The surface this binder covers on its target, an NlpC/P60 domain-containing protein from Selenomonas, is largely hydrophobic: one face of a helix, several neighbouring strands and the loops around them, with charged residues at the rim. The binder is a 79-residue miniprotein that lays its second and third helices across this patch. All structures and changes in binding described here come from computer prediction, not from experiment.

Target sequence: MEESVDCSSFVQDVYRSMGILLPRDADQQELAMNHSVSLEGLNTDARYQKAAEAPVGALFFKPGHVMLYLGKDAKGTPLAIHSASSYFTFSGNKSKKHYIRRVLVSDLSYQNGKAVRTIDGMTSIGSCF

Starting binder: QIKFEPVDEKELVKFIKKFYKKNGKKKITVDDFVDLLEEHQDKDERTIINLVRFWIIQNLSERGIEIPGYKFDFEELLQ

In silico complex, binder last:
Amino acid sequence: MEESVDCSSFVQDVYRSMGILLPRDADQQELAMNHSVSLEGLNTDARYQKAAEAPVGALFFKPGHVMLYLGKDAKGTPLAIHSASSYFTFSGNKSKKHYIRRVLVSDLSYQNGKAVRTIDGMTSIGSCF
Amino acid sequence: QIKFEPVDEKELVKFIKKFYKKNGKKKITVDDFVDLLEEHQDKDERTIINLVRFWIIQNLSERGIEIPGYKFDFEELLQ
Repeated sequence: MEESVDCSSFVQDVYRSMGILLPRDADQQELAMNHSVSLEGLNTDARYQKAAEAPVGALFFKPGHVMLYLGKDAKGTPLAIHSASSYFTFSGNKSKKHYIRRVLVSDLSYQNGKAVRTIDGMTSIGSCF
Repeated sequence: QIKFEPVDEKELVKFIKKFYKKNGKKKITVDDFVDLLEEHQDKDERTIINLVRFWIIQNLSERGIEIPGYKFDFEELLQ
């Protein structure tokens, strides 16, 4: 999933509508969290466990990008909403960029331009509560 | 960049009640909420922000977590 500048402003706007002022940049938002859980060193399954344990409204961070946790679906999969401009799929030695619209719900499996899944590229989970 | 216009809490509650009546449910699941988001994806970005705001507040309220400055009792309002 390719990051866009709108990702942090979307999160900022959601939280502003609740009276909570977050920094403009995703990296600064990560530093401003009242509670934070680092994902560094965790394998994919442990990362999914940490995501699923978060309260609704928690913020999932990766470098230059932020997503907002919505909760677990019926299968127990954590879902997050974010503003994104594109994502990549890979077939053999080719990559394909898919242009996406404003907001997207993700199960954190989407890959960036280097074929890294969102869940594996995340740095921390923060919350304002 | 999205320019936020405040939405009256009464309008938010009215929107939520209409959705519950339309879906015949007292509580919506994450999957129901995702369907609602997709239904509105090509519309006003403020609508999406308000839906996500509602979702967060409803879920935190169910856990007994209050957001400073909000004094909604969503269960009382949804009756």

Each trial makes substitutions in the running best, initially the starting binder, and is compared with it.

## Trial 1: Positions 33 and 34

F33I+V34I leaves predicted binding about the same. The binder loses the contact between Phe33 and the target's Leu70, while Ile34 keeps the target's Val105 and also reaches Leu79. The hydrophobic loss and gain may offset each other, and the running best is unchanged.

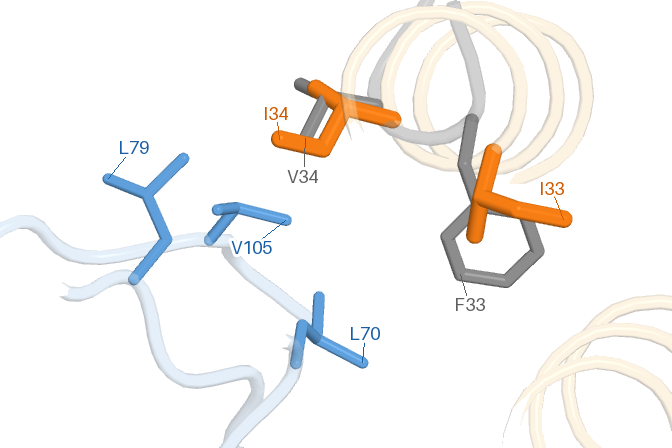
F33I+V34I near the target's Leu70, Leu79 and Val105, with old side chains in gray, new ones in orange and target residues in blue. Here and below, any dashes link polar atoms that lie close in one sampled model; only those that persist from model to model count as bonds in the text.

## Trial 2: Positions 2 and 45

I2R+E45D is also expected to have little effect on affinity, and is not kept. In the binder's N-terminal loop, Arg2 gains a backbone hydrogen bond to the target's Arg16. On helix 3, the shorter Asp45 gives up the salt bridge Glu45 made with the target's Arg102.

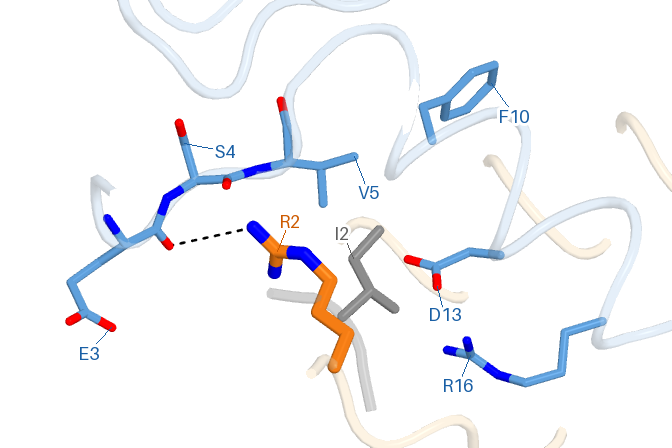
I2R with the target's Phe10, Asp13 and Arg16.

## Trial 3: Positions 2 and 57

With I2L+I57Q, the design is predicted to bind about as well as before. Neither isoleucine nor leucine at position 2 holds a contact here, and Gln57 rests against the target's Met18 as Ile57 did. That contact apparently tolerates a polar side chain. The pair is set aside.

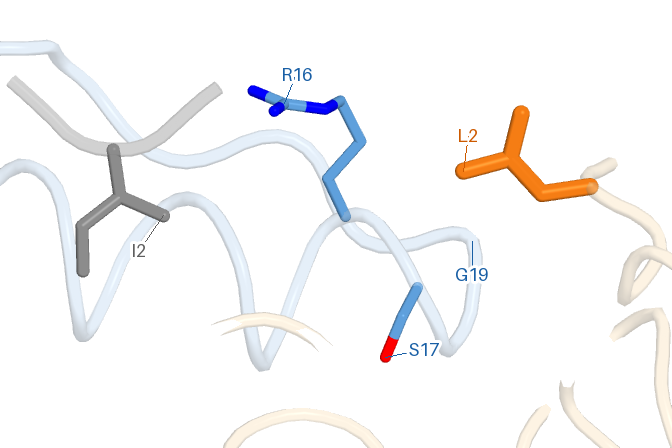
I2L near the target's Arg16, Ser17 and Gly19, with the old binder superimposed on the new pose.

## Trial 4: Positions 41 and 45

Q41H+E45Q comes out level by the score and is not adopted. The binder's His41 lies against the target's Arg102, which Gln41 only grazed. Neutral Gln45 trades the Arg102 salt bridge for contact with the target's Phe10, again suggesting that the charge pair is dispensable.

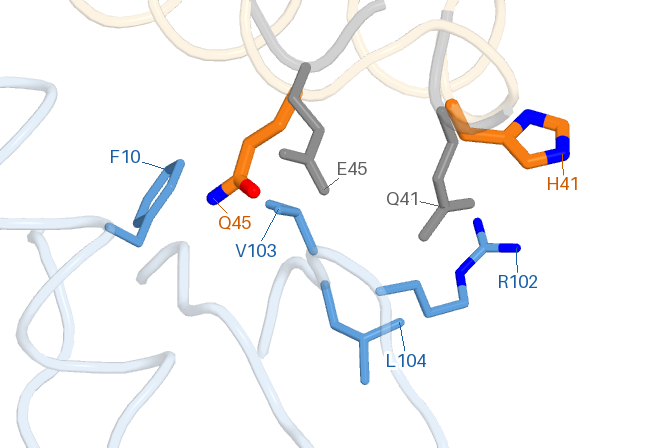
Q41H+E45Q with the target's Phe10, Arg102, Val103 and Leu104.

## Trial 5: Positions 45 and 59

Predicted binding is essentially unchanged by E45W+N59L. In place of the salt bridge, the binder's Trp45 meets the target's Phe10 and Ser83 and hydrogen-bonds to Asp13. Leu59 touches the target's Val56, just as Asn59 did. The added hydrophobic bulk brings no net gain and is not retained.

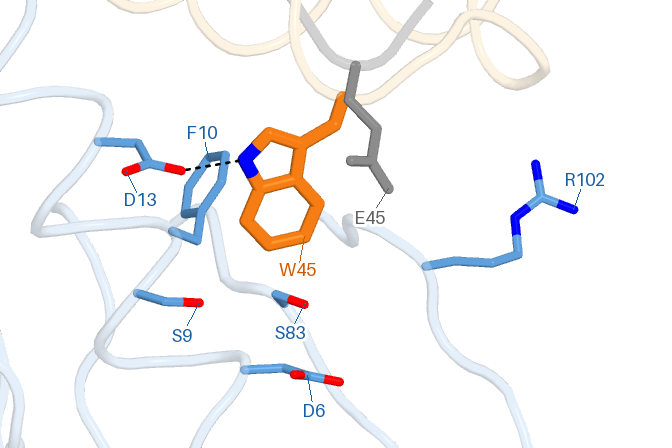
E45W among the target's Phe10, Asp13, Ser83 and Arg102.

## Trial 6: Positions 45 and 57

E45W+I57Y likewise leaves expected affinity where it was. Trp45 repeats its interactions and adds the target's Arg101, but Tyr57 loses the contact Ile57 had with the target's Met18. With two different partners, then, the tryptophan's extra contacts do not displace the running best.

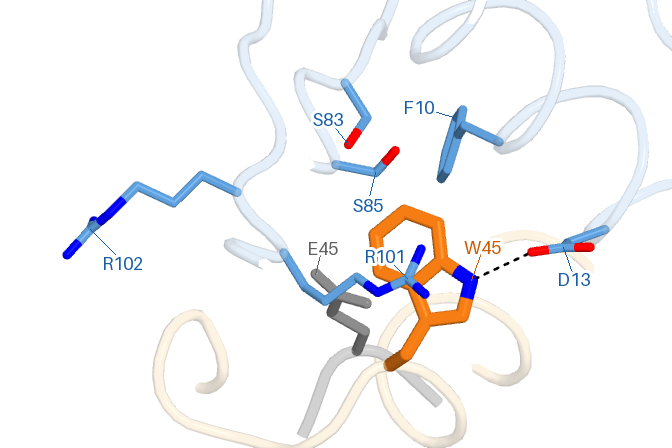
E45W with the target's Phe10, Asp13, Ser83 and Arg101.

## Trial 7: Positions 4 and 56

F4Y+I56V is neither superior nor inferior by the score. The binder's aromatic ring at position 4 shifts from the target's Ser17 to Ile20. Val56, one carbon smaller than isoleucine, keeps the target's Met18 and Gly57 but no longer reaches Leu68. The trimming seems tolerated, though the pair is not kept.

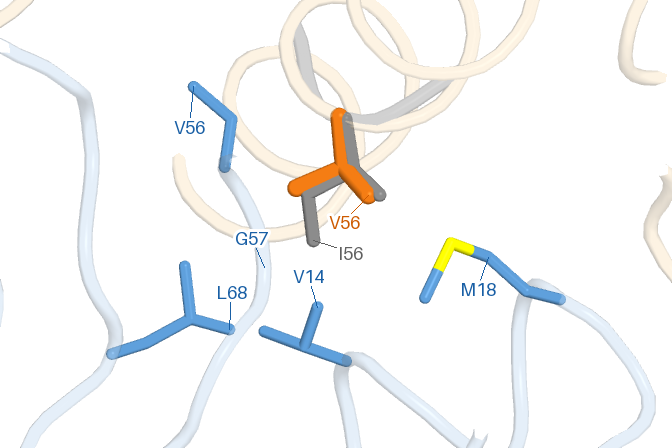
I56V with the target's Met18, Gly57 and Leu68.

## Trial 8: Positions 37 and 60

L37F+L60K makes no clear difference to predicted binding. The larger Phe37 extends from the target's Ile81 to Val103, Leu104 and Val105, while the binder's Val34 loses Val105, so the ring may partly be replacing a neighbour. Lys60 stays against the target's Phe129 and hydrogen-bonds to the Val56 backbone. The starting binder remains the running best.

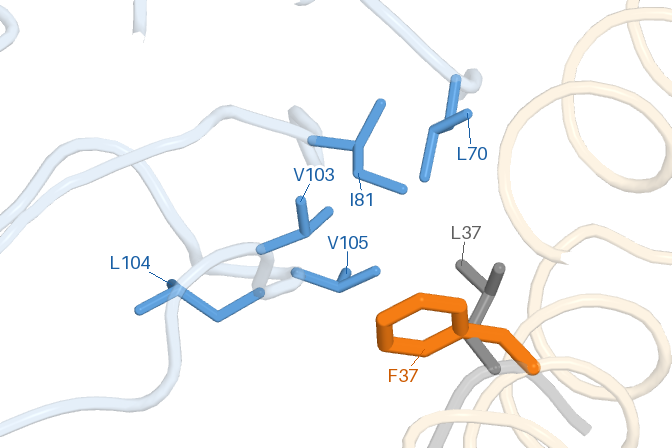
L37F beside the target's Ile81, Val103, Leu104 and Val105.

## Trial 9: Positions 30 and 55

V30T+W55I is predicted to bind better and becomes the running best. Threonine resembles valine in shape but carries a hydroxyl. On helix 2, Thr30 preserves the contacts with the target's Leu70, Gly71, Lys72 and Leu79, adds Asp73, and hydrogen-bonds to the backbone of Leu70 and Lys72.

On helix 3, Ile55 gives up the tryptophan's packing and hydrogen bond with the target's Leu70 and sits against Val56 instead. The binder's Phe33 also gains the target's Ile81. A polar group matched to the strand's backbone and a smaller helix 3 side chain could both improve the fit, but their contributions cannot be separated.

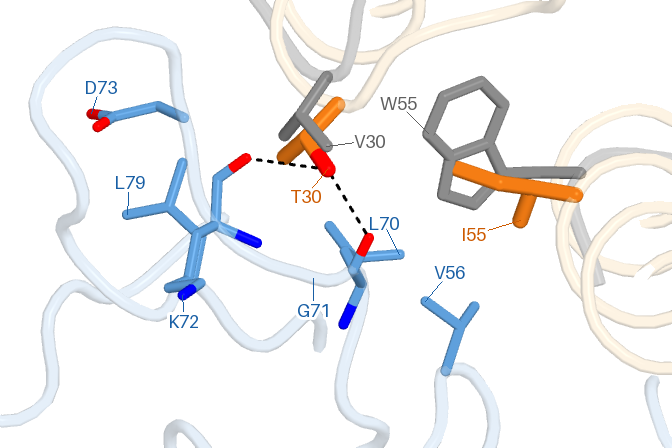
V30T+W55I with the target's Val56, Leu70, Gly71, Lys72, Asp73 and Leu79.

## Trial 10: Positions 2 and 60

Predicted binding is weaker with I2L+L60P, so the pair is discarded. In the running best, the binder's Ile2 now lies against the target's Ile20, Leu22 and Cys128; Leu2 keeps only Cys128. Pro60 loses the target's Phe129 and, lacking a backbone NH, may distort helix 3. Either substitution could be responsible: I2L was tolerated earlier, but position 2 then had no contacts to lose.

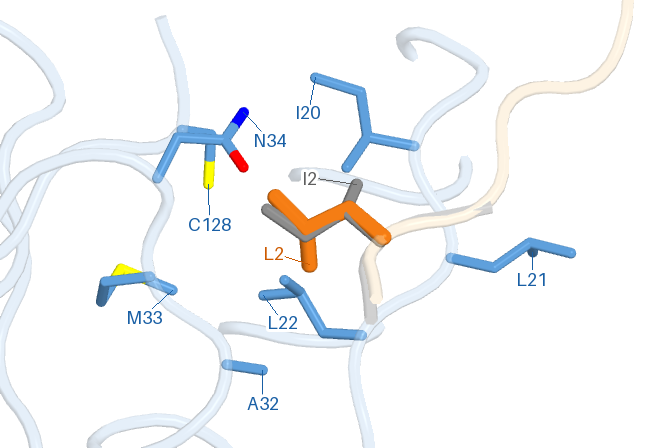
I2L near the target's Ile20, Leu22 and Cys128.

## Trial 11: Positions 2 and 19

I2M+F19Y is expected to enhance affinity, and both substitutions are carried forward. The binder's Met2 retains the target's Ile20, Leu22 and Cys128 and extends to Met33 and Asn34, plausibly because its flexible, unbranched chain reaches farther. Elsewhere, the binder's Gln41 gains a hydrogen bond to the backbone of the target's Val103. Position 19, on helix 1, makes no lasting target contact with either ring. Methionine is the more obvious explanation, though an indirect effect of Tyr19 is possible.

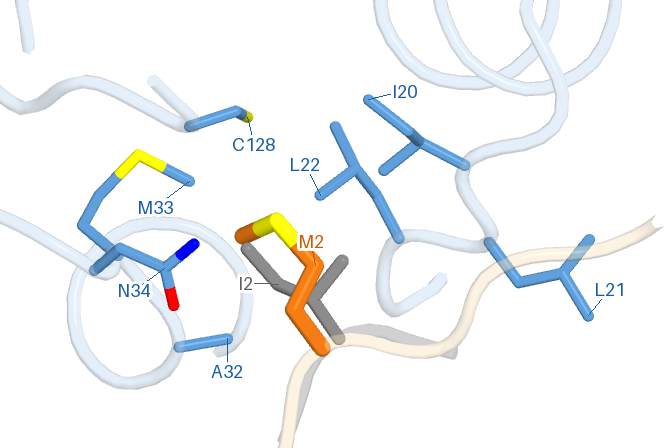
I2M among the target's Ile20, Leu22, Met33, Asn34 and Cys128.

## Trial 12: Positions 55 and 63

I55Y+R63K is inferior by the score and is dropped. Tyr55 keeps the target's Val56 and restores the packing and hydrogen bond to Leu70 seen with tryptophan. However, the binder's Thr30 loses the target's Leu79 and Phe33 loses Ile81, hinting that a large ring here unsettles helix 2. Lys63 also fails to keep the arginine's contact with the target's Pro55, so the cost may be shared.

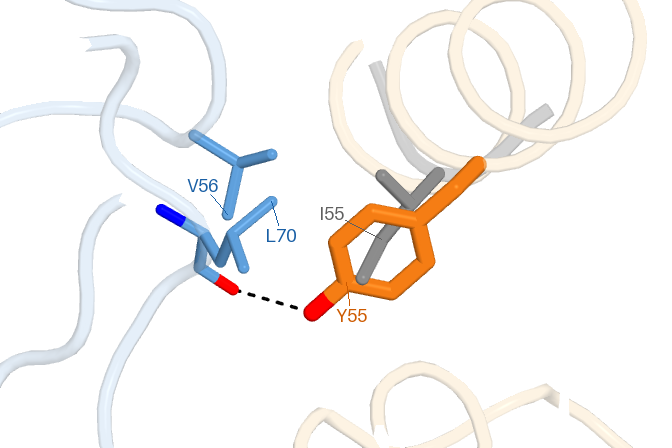
I55Y next to the target's Val56 and Leu70.

## Trial 13: Positions 3 and 70

The K3L+Y70A variant is predicted to bind worse, and the running best stands. The binder's Lys3 lay against the target's Leu21 and formed a backbone-to-backbone hydrogen bond with it; Leu3 only brushes Gly19 and Ile20. Leucine has the same backbone groups, so the lost bond suggests the loop has shifted. The binder's Tyr70 merely grazed the target's Met18, but shrinking it to alanine could also affect the binder's own fold.

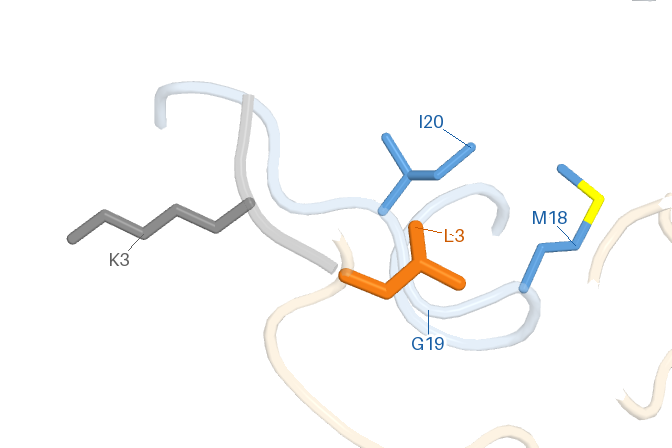
K3L near the target's Met18, Gly19 and Ile20, with the old binder superimposed on the new pose.

## Trial 14: Positions 1 and 49

Q1M+I49N has little effect on predicted binding and is not kept. The binder's first residue is hardly engaged in either form. Asn49 exchanges the isoleucine's packing against the target's Asp13 and Val14 for a hydrogen bond to Ser17, apparently an even trade on this partly polar stretch of helix.

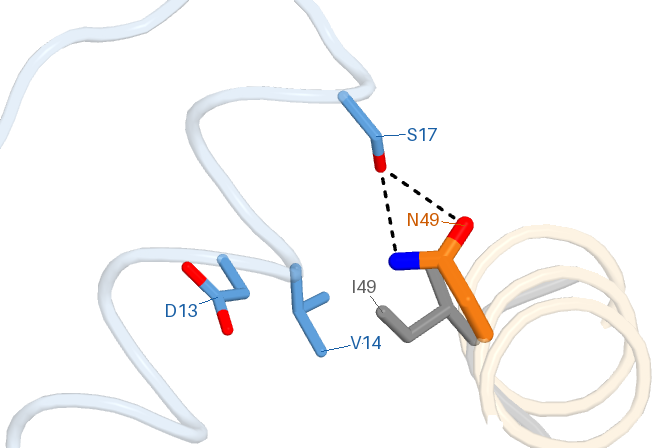
I49N with the target's Asp13, Val14 and Ser17.

## Trial 15: Positions 45 and 53

Expected affinity holds steady with E45D+R53L. In the running best, the binder's Glu45 sits near the like-charged Asp13 of the target, and Asp45 withdraws from that contact. Leu53 keeps the arginine's contacts with the target's Ser17 and Met18 and adds Val14. Both changes look chemically favorable, and the contacts do not explain the lack of gain. Neither is retained.

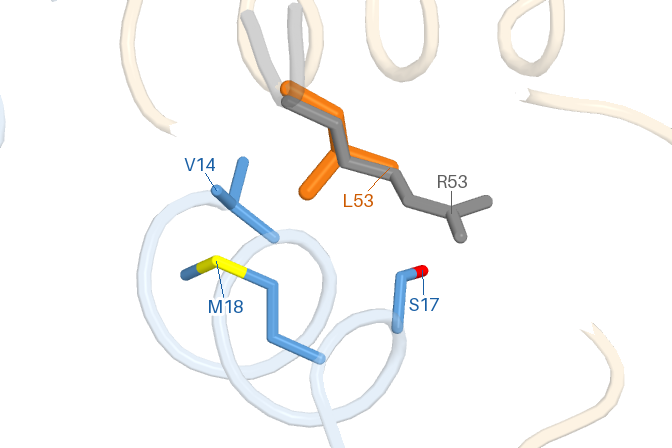
R53L beside the target's Val14, Ser17 and Met18.

## Trial 16: Positions 52 and 63

V52Y+R63L is expected to reduce affinity and is rejected. The binder's Val52 fits against the target's Val14 and Leu68; Tyr52 spreads on to Leu70 and Ile81, while the binder's Ile56 loses Leu68. The ring may crowd the centre of the interface. Leu63 still touches the target's Pro55, but both trials replacing Arg63 fare worse, so its loss may matter too.

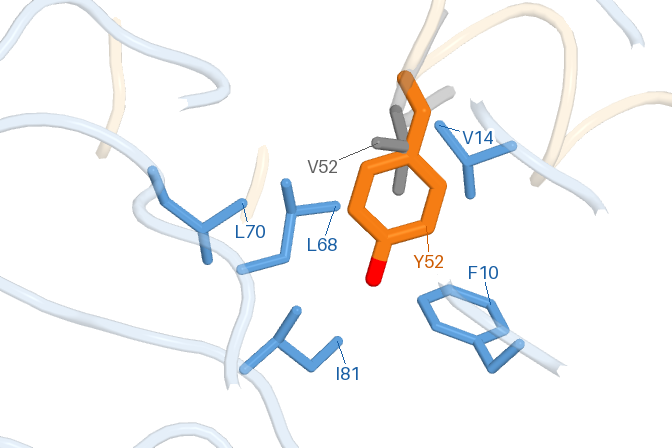
V52Y among the target's Val14, Leu68, Leu70 and Ile81.

## What the target asks of a binder

The best design overall comes from trial 11. It carries I2M+F19Y+V30T+W55I and is predicted to bind better than the starting binder.

Final binder: QMKFEPVDEKELVKFIKKYYKKNGKKKITTDDFVDLLEEHQDKDERTIINLVRFIIIQNLSERGIEIPGYKFDFEELLQ

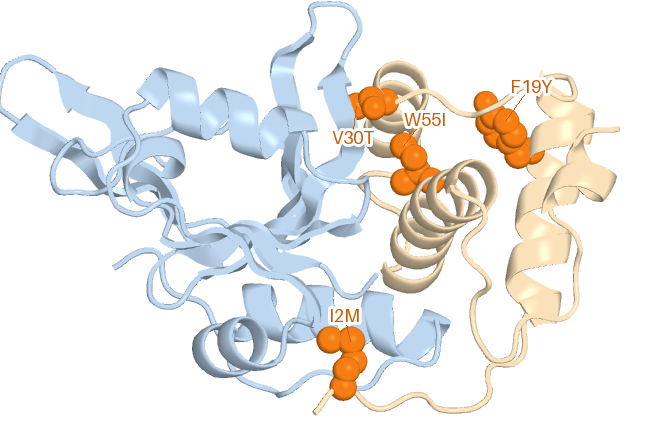
The final complex, with the target in pale blue, the binder in pale orange and side chains that differ from the start as orange spheres.

The predictions favor a core of modestly sized aliphatic side chains on helix 3. The binder's Ile48, Val52, Ile55 and Ile56 cover the target's Phe10, Val14, Met18, Val56 and Leu68. On helix 2, Phe33, Val34 and Leu37 supply hydrophobic contact with the target's Leu70, Ile81 and Val105, while a small hydroxyl-bearing residue at position 30 bonds to the strand's backbone. The N-terminal loop appears best served by a long, flexible hydrophobic residue at position 2 and by keeping Lys3, whose backbone pairs with the target's Leu21.

Binder positions 45, 49, 53 and 57 accept varied chemistry without a predicted gain. Because every substitution was tested with a partner, the cautions are provisional: avoid large rings at 52 and 55, proline at 60, and replacing Lys3, Arg63 or Tyr70. On this surface, the predictions seem to favor side chains that add contact without dislodging their neighbours.